The target is a type II toxin-antitoxin system HicB family antitoxin from Rossellomorea marisflavi.

Target sequence: MSSVIYKYYAVIEEEQEEDGSSAFIVSFPDLDNVFTDGDTLEEAVKHAWEVLVSMLWICEEDGTPFSPPSPVSTLKDRLKEGDSLVLIEVDTDKDGLE

Starting antibody Fv, numbered sequentially along each chain: VH: QVQLQQSGAELVRAGSSVKMSCKASGYTRSRDYNNWVKQRPGQGLEWIGYIYPRDGDTSYNEKFKGKTTLTVDRSSSTAYMQLRSLTSEDAAVYFCARDPSRFYIFPSITIASWGQGTTLTVSS VL: DIQMTQTTSSLSASLGDRVTISCRASQDKLVFVNWYQQKPDGTVKLLIYYRRSSESGVPSRFSGSGSGTDYSLTISNLEHEDIATYFCQQTRNLPPTFGGGTKLEIK

Predicted structure:
Amino acid sequence: MSSVIYKYYAVIEEEQEEDGSSAFIVSFPDLDNVFTDGDTLEEAVKHAWEVLVSMLWICEEDGTPFSPPSPVSTLKDRLKEGDSLVLIEVDTDKDGLE
Amino acid sequence: QVQLQQSGAELVRAGSSVKMSCKASGYTRSRDYNNWVKQRPGQGLEWIGYIYPRDGDTSYNEKFKGKTTLTVDRSSSTAYMQLRSLTSEDAAVYFCARDPSRFYIFPSITIASWGQGTTLTVSS
Amino acid sequence: DIQMTQTTSSLSASLGDRVTISCRASQDKLVFVNWYQQKPDGTVKLLIYYRRSSESGVPSRFSGSGSGTDYSLTISNLEHEDIATYFCQQTRNLPPTFGGGTKLEIK
């Protein structure tokens, strides 16, 4: 049984909703079609893990190519002030959709 | 859990326009995509497009470009769809729908929450 | 566009039966396949997403499956509330497209 481990950085941006509550918006610099969010930073990180493992498992299942992860050094210059950069690690064999 | 309340049934003359609304209540967010779906008997369900309330981004099914305009009022949590140049082909039930899922893998669209539908009748 | 075909437009079964509603795609190896239930009053509900995942609150007697170009929704132990029309949807590519629906009646 071979495990496939992927490590991608997520960018998490904090924003205010109309009612004054916080929202944490998640994007992946290397996967420009993958997004999520959370009501807290902790929740946003959990959702980032879930969407990443799901996306990559689907790509493996249907044969869709995807970009390899970028080194952190190339990503830091792309961050806006206040953004968080979080490394997300997933195992599609262990934690995929099926 | 989000609830979607659509505006009432419409009877409108061919050649004119109609604008229908969809108000979200309960848990509502600028980050939930608003979708619209058309249902005619015998043609099943057709996706019209979506609007993203956070930045106003839209995507339209090519079949409905030029026919439809999607807008949103974030402060009232209300999405709108305008249909123009109405013909008998536009007579249908129109659903608004939101994906309250917190993760998106574009261009995939999964619709968990549906409004009750707005029936449009077009008179000659 | 990816086409989704439900060749069975209506289907009758008895309470307690197990039924399978089929959907064929014009492309194979789809994961982005969802199933929706439309009750006679017109209300629509998501049952299954991403081929096999159950939406919250959906009874376990509903299940999805598929491989190749063939996808199905199975309803075990039919109940009267299962009277509805069932639609498959691909959402791999824009525009997402729906099957024509299968109307389930209970005799």
């Amino acid at each position: 049984m071979s495990s496939v481990i992927y490590k991608y950085y997520a960018v998490i941006e904090e924003e205010q909703e109309e009612d004054g509550s916080s929202a944490f918006i998640v994007s992946f610099p290397d996967l420009d079609n993958v997004f999520t969010d959370g009501d807290t930073l902790e929740e946003a990180v959990k959702h980032a893990w879930e969407v990443l493992v799901s996306m990559l498992w689907i790509c493996e299942e249907d044969g869709t190519p995807f970009s390899p992860p970028s080194p952190v050094s190339t990503l830091k210059d792309r961050l806006k002030e206040g953004d968080s950069l979080v490394l997300i690690e997933v195992d599609t064999d262990k934690d995929g959709l099926e | 859990q989000v609830q979607l309340q659509q505006s009432g049934a419409e009877l409108v003359r061919a050649g004119s326009s109609v604008k229908m609304s969809c108000k979200a209540s309960g848990y509502t967010r600028s980050r939930d995509y608003n979708n619209w779906v058309k249902q005619r008997p015998g043609q099943g369900l057709e996706w019209i497009g979506y609007i993203y309330p956070r930045d106003g981004d839209t995507s339209y099914n090519e079949k409905f470009k030029g026919k439809t305009t999607l807008t949103v009022d974030r402060s009232s949590s209300t999405a709108y769809m305008q249909l123009r140049s109405l013909t008998s082909e536009d007579a249908a039930v129109y659903f608004c729908a939101r994906d309250p899922s917190r993760f998106y893998i574009f261009p995939s669209i999964t619709i968990a929450s549906w409004g009750q539908g707005t029936t449009l009748t077009v008179s000659s | 566009d990816i086409q989704m075909t439900q060749t069975t437009s209506s289907l009758s079964a008895s309470l307690g039966d197990r039924v399978t509603i089929s959907c064929r795609a014009s492309q194979d190896k789809l994961v982005f396949v969802n199933w929706y239930q439309q009750k006679p009053d017109g209300t629509v509900k998501l049952l299954i997403y991403y081929r096999r995942s159950s939406e919250s609150g959906v009874p376990s007697r509903f299940s999805g499956s598929g491989s190749g170009t063939d996808y199905s929704l199975t309803i075990s132990n039919l109940e009267h509330e299962d009277i509805a029309t069932y639609f498959c949807q691909q959402t791999r590519n824009l525009p997402p497209t729906f099957g024509g629906g299968t109307k389930l009646e209970i005799k």

Every structure and outcome here is a prediction model's reading of the interface, and none is a laboratory measurement.

## Heavy 30 and 105

The first candidate carries heavy S30->T / heavy I105->V. S30, in CDR-H1, hydrogen-bonds to target E17, while I105, in CDR-H3, rests against V51, S54 and M55 on a target helix.

It is predicted to bind worse than the starting design, which remains the parent. T30 only grazes E17, and V105 keeps V51 and M55 but loses S54. Valine is one carbon shorter than isoleucine and may fill the site less well, though either edit could be responsible.

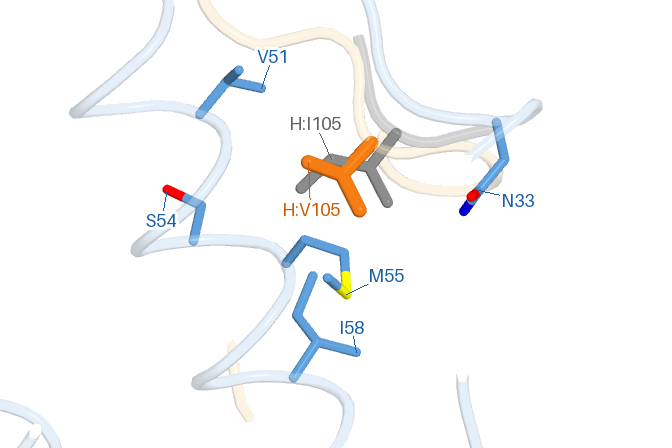
Heavy I105->V near target V51, S54 and M55, with the old side chain in gray, the new in orange and target residues in blue. These views use one predicted model apiece and draw its polar contacts as dashes; the discussion ignores those that don't recur across predictions.

## Heavy 54 and light 51

In heavy R54->E / light R51->A, both edits replace arginines. R54, in CDR-H2, forms salt bridges with target E13 and E15 and lies against I25. R51, in CDR-L2, pairs with target E61.

The candidate comes out far behind in the prediction, with no reliable placement on the target. A glutamate facing glutamates would plausibly be repelled, and alanine cannot replace the light chain's salt bridge.

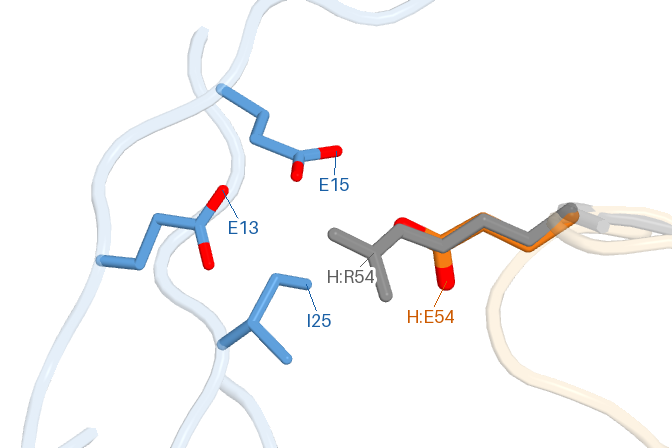
Heavy R54->E beside target E13, E15 and I25, with the variant laid onto the parent's pose.

## Heavy 103 and light 51

The edits are heavy F103->Y / light R51->Q. F103, in CDR-H3, touches target V51, and R51 supplies the charge opposite target E61.

This pair is expected to reduce affinity, and the binding mode becomes uncertain. Tyrosine adds a polar hydroxyl near a nonpolar contact, while glutamine can hydrogen-bond but has no charge. Either difference could matter.

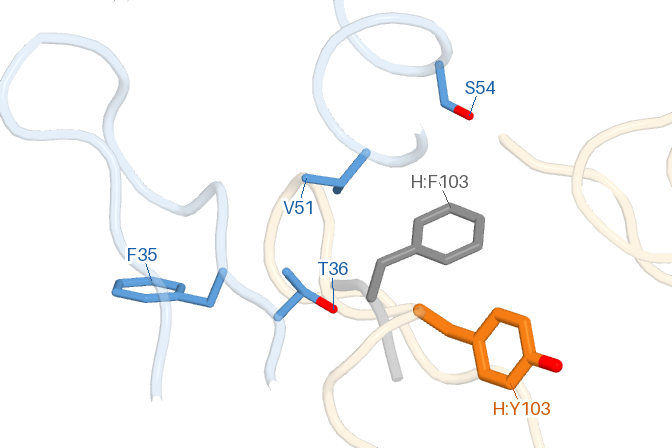
Heavy F103->Y with target F35, T36, V51 and S54.

## Heavy 103 and 105

Heavy F103->Y / heavy I105->L alters two CDR-H3 residues that meet the target helix, F103 at V51 and I105 at V51, S54 and M55.

The result is inferior by the score. Y103 finds no stable contact, and L105 holds only M55. Light R52 gains a hydrogen bond to the backbone of target E98, but the backbone bonds from heavy R102 to target T36 and heavy Y104 to target F35 disappear. A poorer fit against the helix may unseat the loop from the neighboring strand.

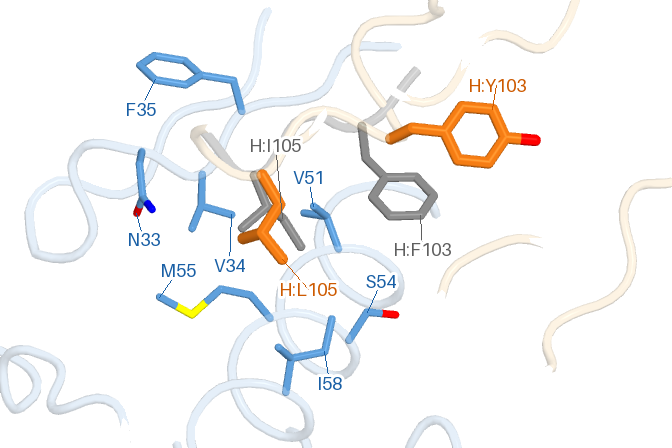
Heavy F103->Y / heavy I105->L near target F35, V51, S54 and M55.

## Heavy 30 and light 51

Heavy S30->G / light R51->D removes the hydroxyl that bonds to target E17 and reverses the charge facing target E61.

Predicted binding is worse, and the model cannot settle on a pose. Aspartate is probably unwelcome beside E61, and glycine may also loosen CDR-H1.

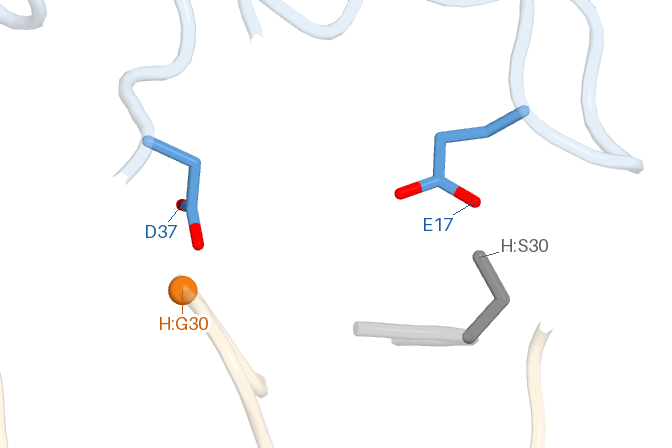
Heavy S30->G near target E17 and D37, with the variant superposed on the parent's pose.

## Heavy 106 and light 51

This candidate combines heavy F106->L / light R51->A. F106, in CDR-H3, lies against target N33 and F35 and hydrogen-bonds to N33 through its backbone. R51 pairs with target E61.

It falls behind in the prediction, without a dependable pose. Leucine keeps the backbone groups but lacks the flat aromatic face, a loss that may compound that of the salt bridge.

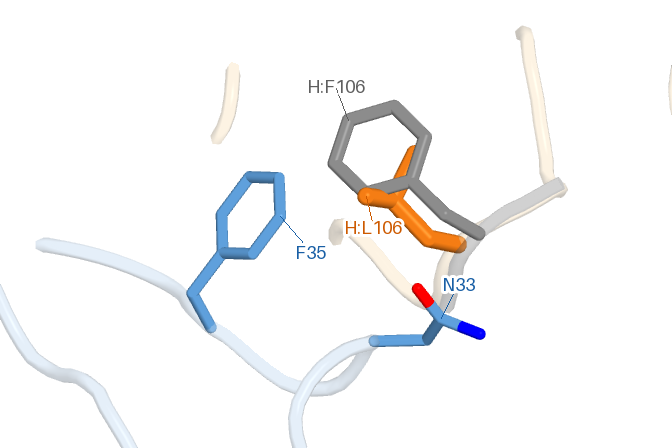
Heavy F106->L beside target N33 and F35.

## Heavy 31 and 102

The edits are heavy R31->F / heavy R102->L. R31, in CDR-H1, forms salt bridges with target E17, D37 and D39, touches A23 and I25, and bonds to the backbone of G38. R102, in CDR-H3, lies against target D37 and H47, with its backbone bonded to T36.

The candidate is predicted to bind far worse and has no trustworthy pose. Hydrophobic side chains cannot balance the carboxylates of this acidic patch, which is a likely reason.

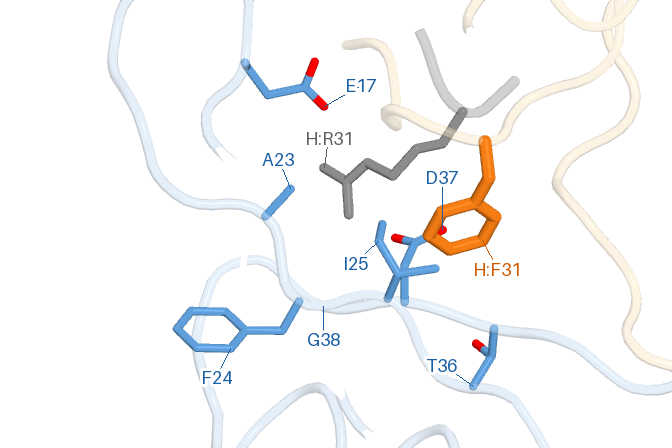
Heavy R31->F among target E17, A23, I25, D37 and G38, with the variant laid onto the parent's pose.

## Heavy 105 and light 51

Heavy I105->V / light R51->A shortens the residue on target V51, S54 and M55 and removes the partner of target E61.

A large reduction in affinity is expected, and the placement is uncertain. V105 still allowed a defined pose in the first candidate, which suggests that this parent relies on light R51, although that residue is never edited alone.

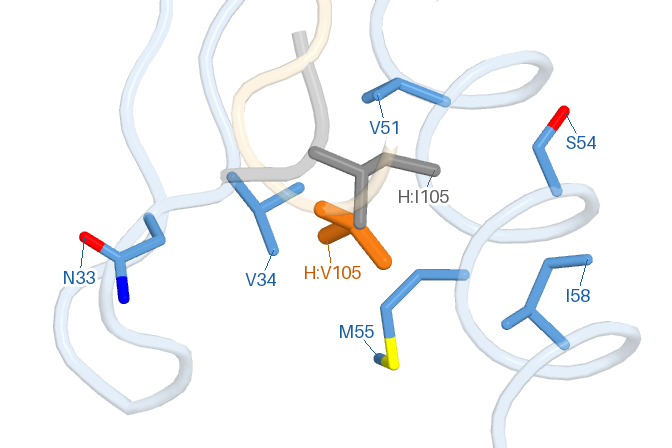
Heavy I105->V with target V51, S54, M55 and I58.

## Heavy 105 and light 29

In heavy I105->P / light K29->R, proline replaces the isoleucine on target V51, S54 and M55. K29, in CDR-L1, only brushes target E61 and D62.

The candidate is inferior by the score, and its pose shifts. R29 gains a salt bridge with D62 and a hydrogen bond to the backbone of E61. However, P105 scarcely reaches M55, and heavy Y104 and F106 lose their backbone bonds to target F35 and N33. Proline's constrained ring probably distorts CDR-H3 at a cost the new salt bridge cannot repay.

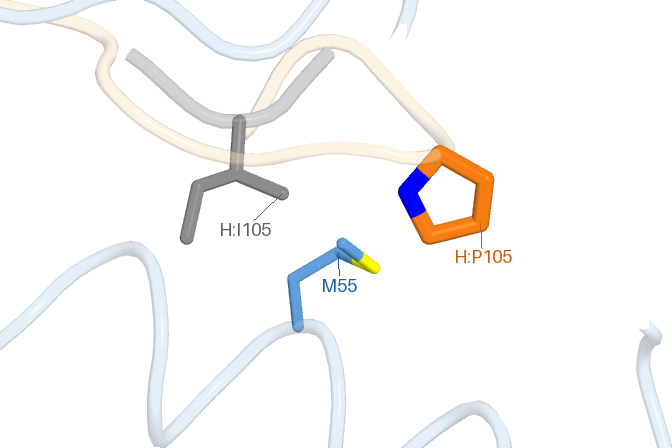
Heavy I105->P near target M55, with the parent laid onto the new pose.

## Light 51 and 52

Light R51->H / light R52->H changes adjacent CDR-L2 residues, which form salt bridges with target E61 and E98, respectively.

The prediction puts this candidate behind and leaves its position unresolved. Histidine is shorter than arginine and mostly uncharged at neutral pH, so it is probably a poor partner for these glutamates.

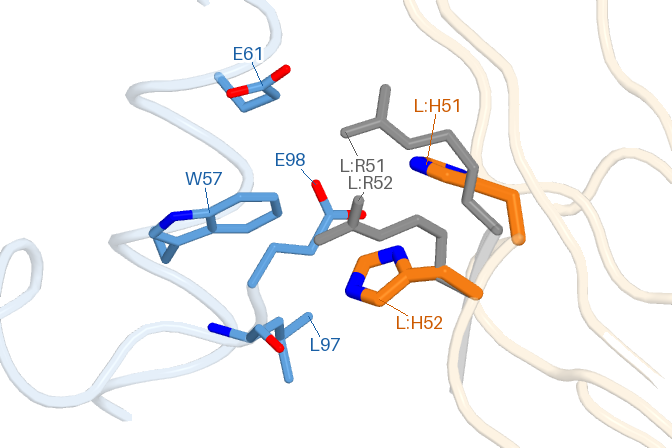
Light R51->H / light R52->H near target W57, E61, L97 and E98, with the variant superposed on the parent's pose.

## Heavy 105 and light 31

Heavy I105->L / light V31->S involves two nonpolar contacts with the target helix. I105 covers V51, S54 and M55, and V31, in CDR-L1, covers W57, I58 and E61.

The pair is expected to reduce affinity. L105 loses V51, S31 keeps only I58, and heavy F106 no longer rests on target F35. Leucine's different branching and serine's small, polar side chain probably both leave the helix less well covered.

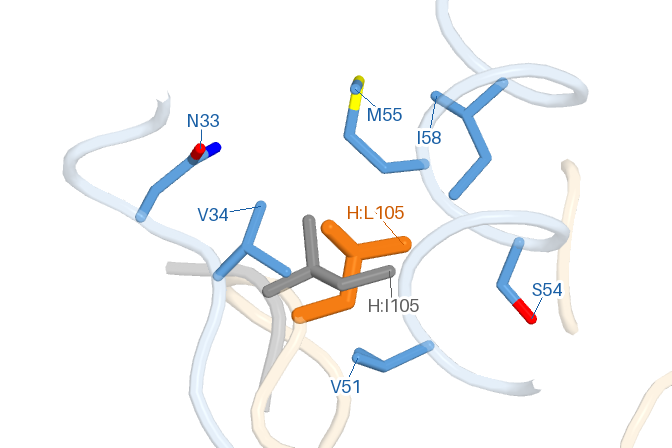
Heavy I105->L with target V51, S54, M55 and I58.

## Heavy 54 and 106

The edits are heavy R54->K / heavy F106->W. R54 pairs with target E13 and E15 and touches I25. F106 lies on target N33 and F35, with its backbone bonded to N33.

This candidate is predicted to bind better and becomes the parent. K54 keeps the E15 salt bridge and W106 keeps backbone pairing with N33, while their other contacts lapse. The pose shifts: light L30 bonds through its backbone to target D62, light F32 reaches M55 and light Y50 reaches S54, while heavy F103 leaves V51. The gain may come from the light chain's new seating on the helix, but neither edit can be credited alone.

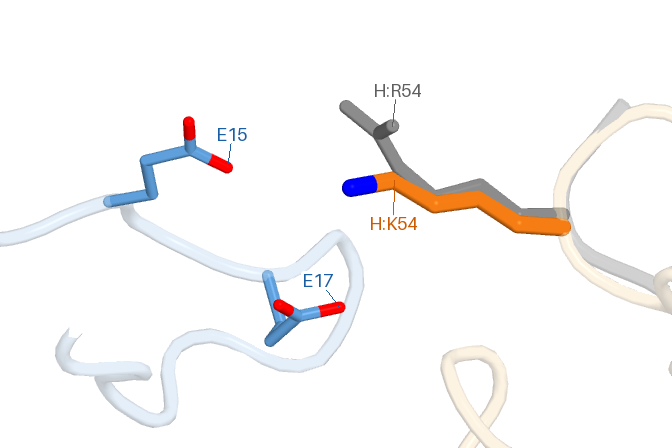
Heavy R54->K near target E15 and E17, with the previous parent laid onto the new pose.

## Heavy 104 and light 31

Heavy Y104->K / light V31->P is made on the new parent. Y104, in CDR-H3, lies against target F35 and pairs with its backbone. V31 now only skims target D62.

The candidate comes out behind in the prediction. K104 preserves the F35 contacts, and P31 just grazes target I58. Nearby, light L30 loses its bond to target D62 and light F32 leaves M55. Proline may be disturbing CDR-L1, since the lysine appears accommodated.

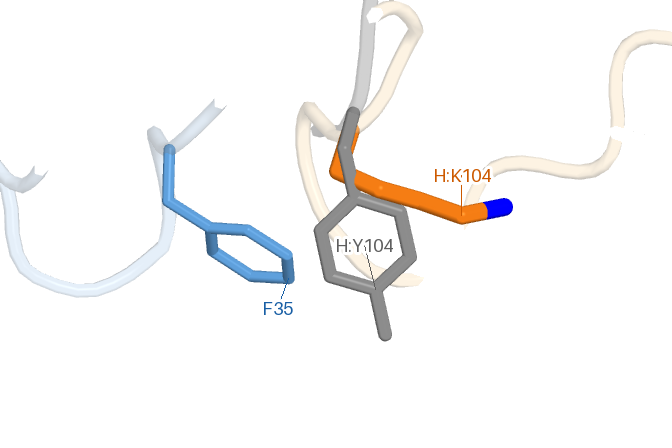
Heavy Y104->K beside target F35.

## Heavy 104 and 105

Heavy Y104->R / heavy I105->V changes the residue paired with target F35 and its neighbor, which in this parent touches target V51 and M55.

The result is far inferior by the score. Both new residues keep those contacts, but the pose moves. Heavy R31 loses target A23 and D39 while gaining I25, and light R92 gains a salt bridge with target D62. These exchanges do not explain so large a drop.

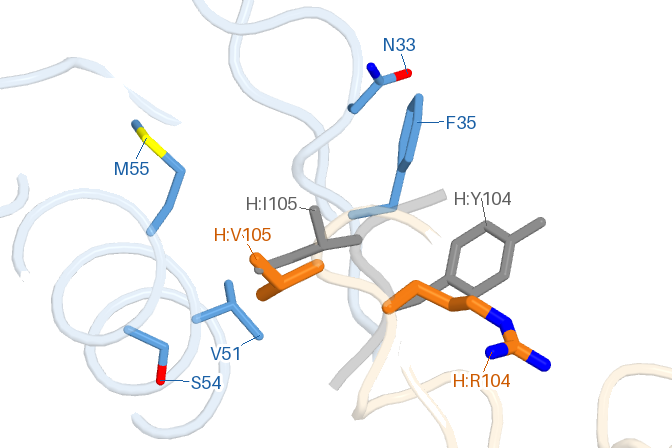
Heavy Y104->R / heavy I105->V with target F35, V51 and M55.

## Heavy 106 and light 52

In heavy W106->Q / light R52->F, the first edit replaces the residue whose backbone pairs with target N33. R52 now lies against target W57 and L97 and bonds to the backbone of D95.

Predicted binding is far worse. In a shifted pose, Q106 only brushes target I58 and F52 moves to target W49. Heavy Y104 pairs with target N33 instead of F35, so CDR-H3 appears to have slipped out of register. The large ring, the arginine or both may have held it in place.

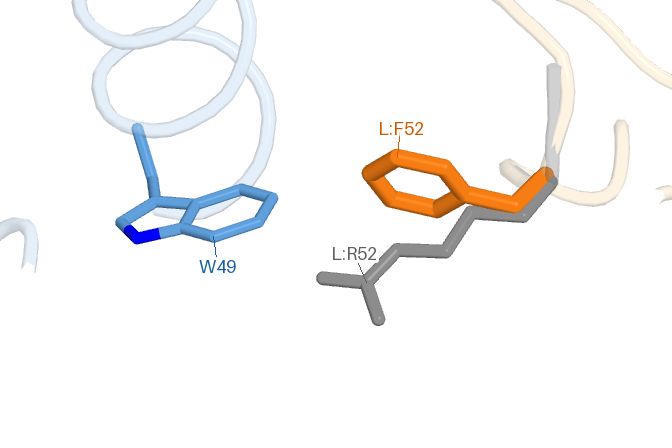
Light R52->F beside target W49, with the parent laid onto the new pose.

## Heavy 101 and 104

The edits are heavy S101->L / heavy Y104->K, both in CDR-H3. S101 hydrogen-bonds to target D37, and Y104 meets target F35 through side chain and backbone.

The pair is expected to enhance affinity, and both edits are carried forward. L101 trades the hydrogen bond for packing across F35, T36 and D37, while K104 keeps the F35 contacts. Heavy R29 gains a salt bridge with target E17 as heavy R31 loses one with D39. Leucine's broader coverage of the strand is a plausible cause, although the lysine may contribute.

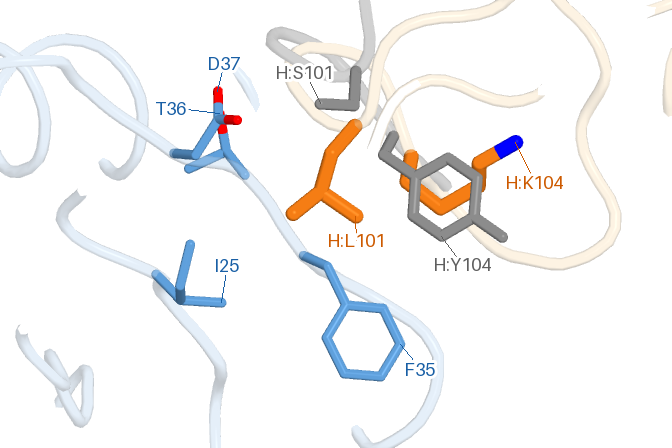
Heavy S101->L / heavy Y104->K with target I25, F35, T36 and D37.

## Light 32 and 51

This candidate carries light F32->M / light R51->A. F32, in CDR-L1, rests on target I58. In the current parent, R51 also touches I58, and its salt bridge is with target D62.

It is superior by the score and becomes the parent. M32 stays on I58, and A51 makes no lasting contact. Light V31 gains target I58 and heavy I105 regains S54, although heavy R29 loses E17. Flexible methionine and small alanine may let the helix nestle closer. Light R51->A accompanied predicted losses on the starting design, so its effect seems to depend on the surrounding residues and pose.

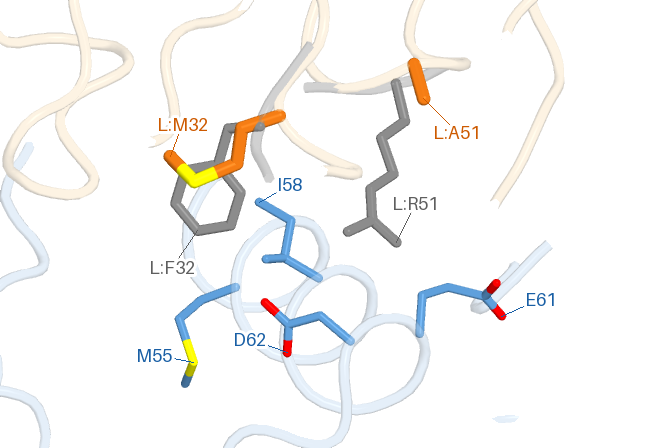
Light F32->M / light R51->A near target M55, I58, E61 and D62.

## Heavy 101 and light 92

The edits are heavy L101->F / light R92->S. L101 now spans target I25, F35, T36 and D37, and R92, in CDR-L3, forms a salt bridge with target D62.

The candidate is about level in the prediction, so the parent stays. F101 covers the same residues, and S92 has no consistent contact. Heavy W106 gains target F35, while heavy K54 loses its salt bridge with E15. The site seems to accept either hydrophobic side chain, though opposing effects could be cancelling.

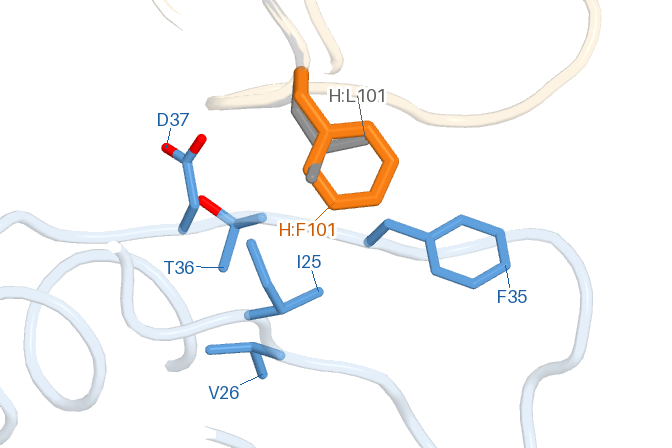
Heavy L101->F with target I25, F35, T36 and D37.

## What the predictions favor

The best design carries heavy R54->K / heavy S101->L / heavy Y104->K / heavy F106->W / light F32->M / light R51->A. It is predicted to bind far better than the start, with a confidently modelled interface.

Final sequence: VH: QVQLQQSGAELVRAGSSVKMSCKASGYTRSRDYNNWVKQRPGQGLEWIGYIYPKDGDTSYNEKFKGKTTLTVDRSSSTAYMQLRSLTSEDAAVYFCARDPLRFKIWPSITIASWGQGTTLTVSS VL: DIQMTQTTSSLSASLGDRVTISCRASQDKLVMVNWYQQKPDGTVKLLIYYARSSESGVPSRFSGSGSGTDYSLTISNLEHEDIATYFCQQTRNLPPTFGGGTKLEIK

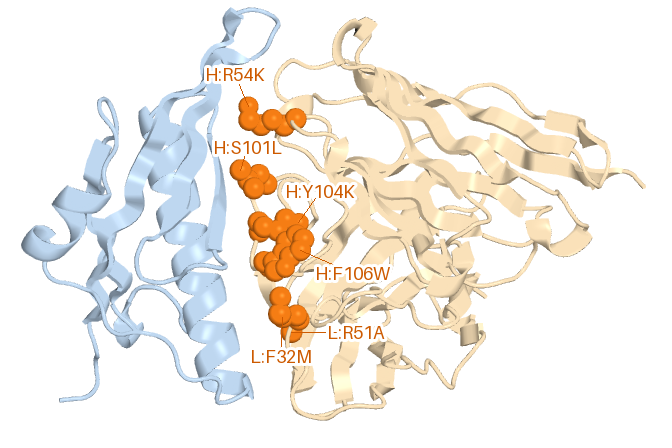
The final complex, with the target in pale blue, the binder in pale orange and side chains that differ from the start as orange spheres.

The predictions favor a CDR-H3 that lies along the target's strand, with the backbones of heavy R102, K104 and W106 bonded to target T36, F35 and N33. A sizeable hydrophobic residue suits heavy 101, and an aromatic one suits heavy 106. Heavy 105 does best as isoleucine against target V51, S54 and M55, since every candidate with valine, leucine or proline there falls behind.

Farther along the helix, the model favors nonpolar packing around target I58 from light V31, M32 and Y50, with light R52 against W57. The acidic surface favors positive or hydrogen-bonding partners: heavy K54 at target E15, heavy S30 at E17, framework heavy R74 at E18 and light R92 at D62, though the last may be dispensable.

The predictions argue against adding acidic residues opposite the target's carboxylates, making heavy R31 and R102 both hydrophobic, or placing proline at heavy 105 or light 31. Because the edits come in pairs, these preferences are inferences, and the value of a salt bridge such as that of light R51 should be judged afresh whenever the pose changes.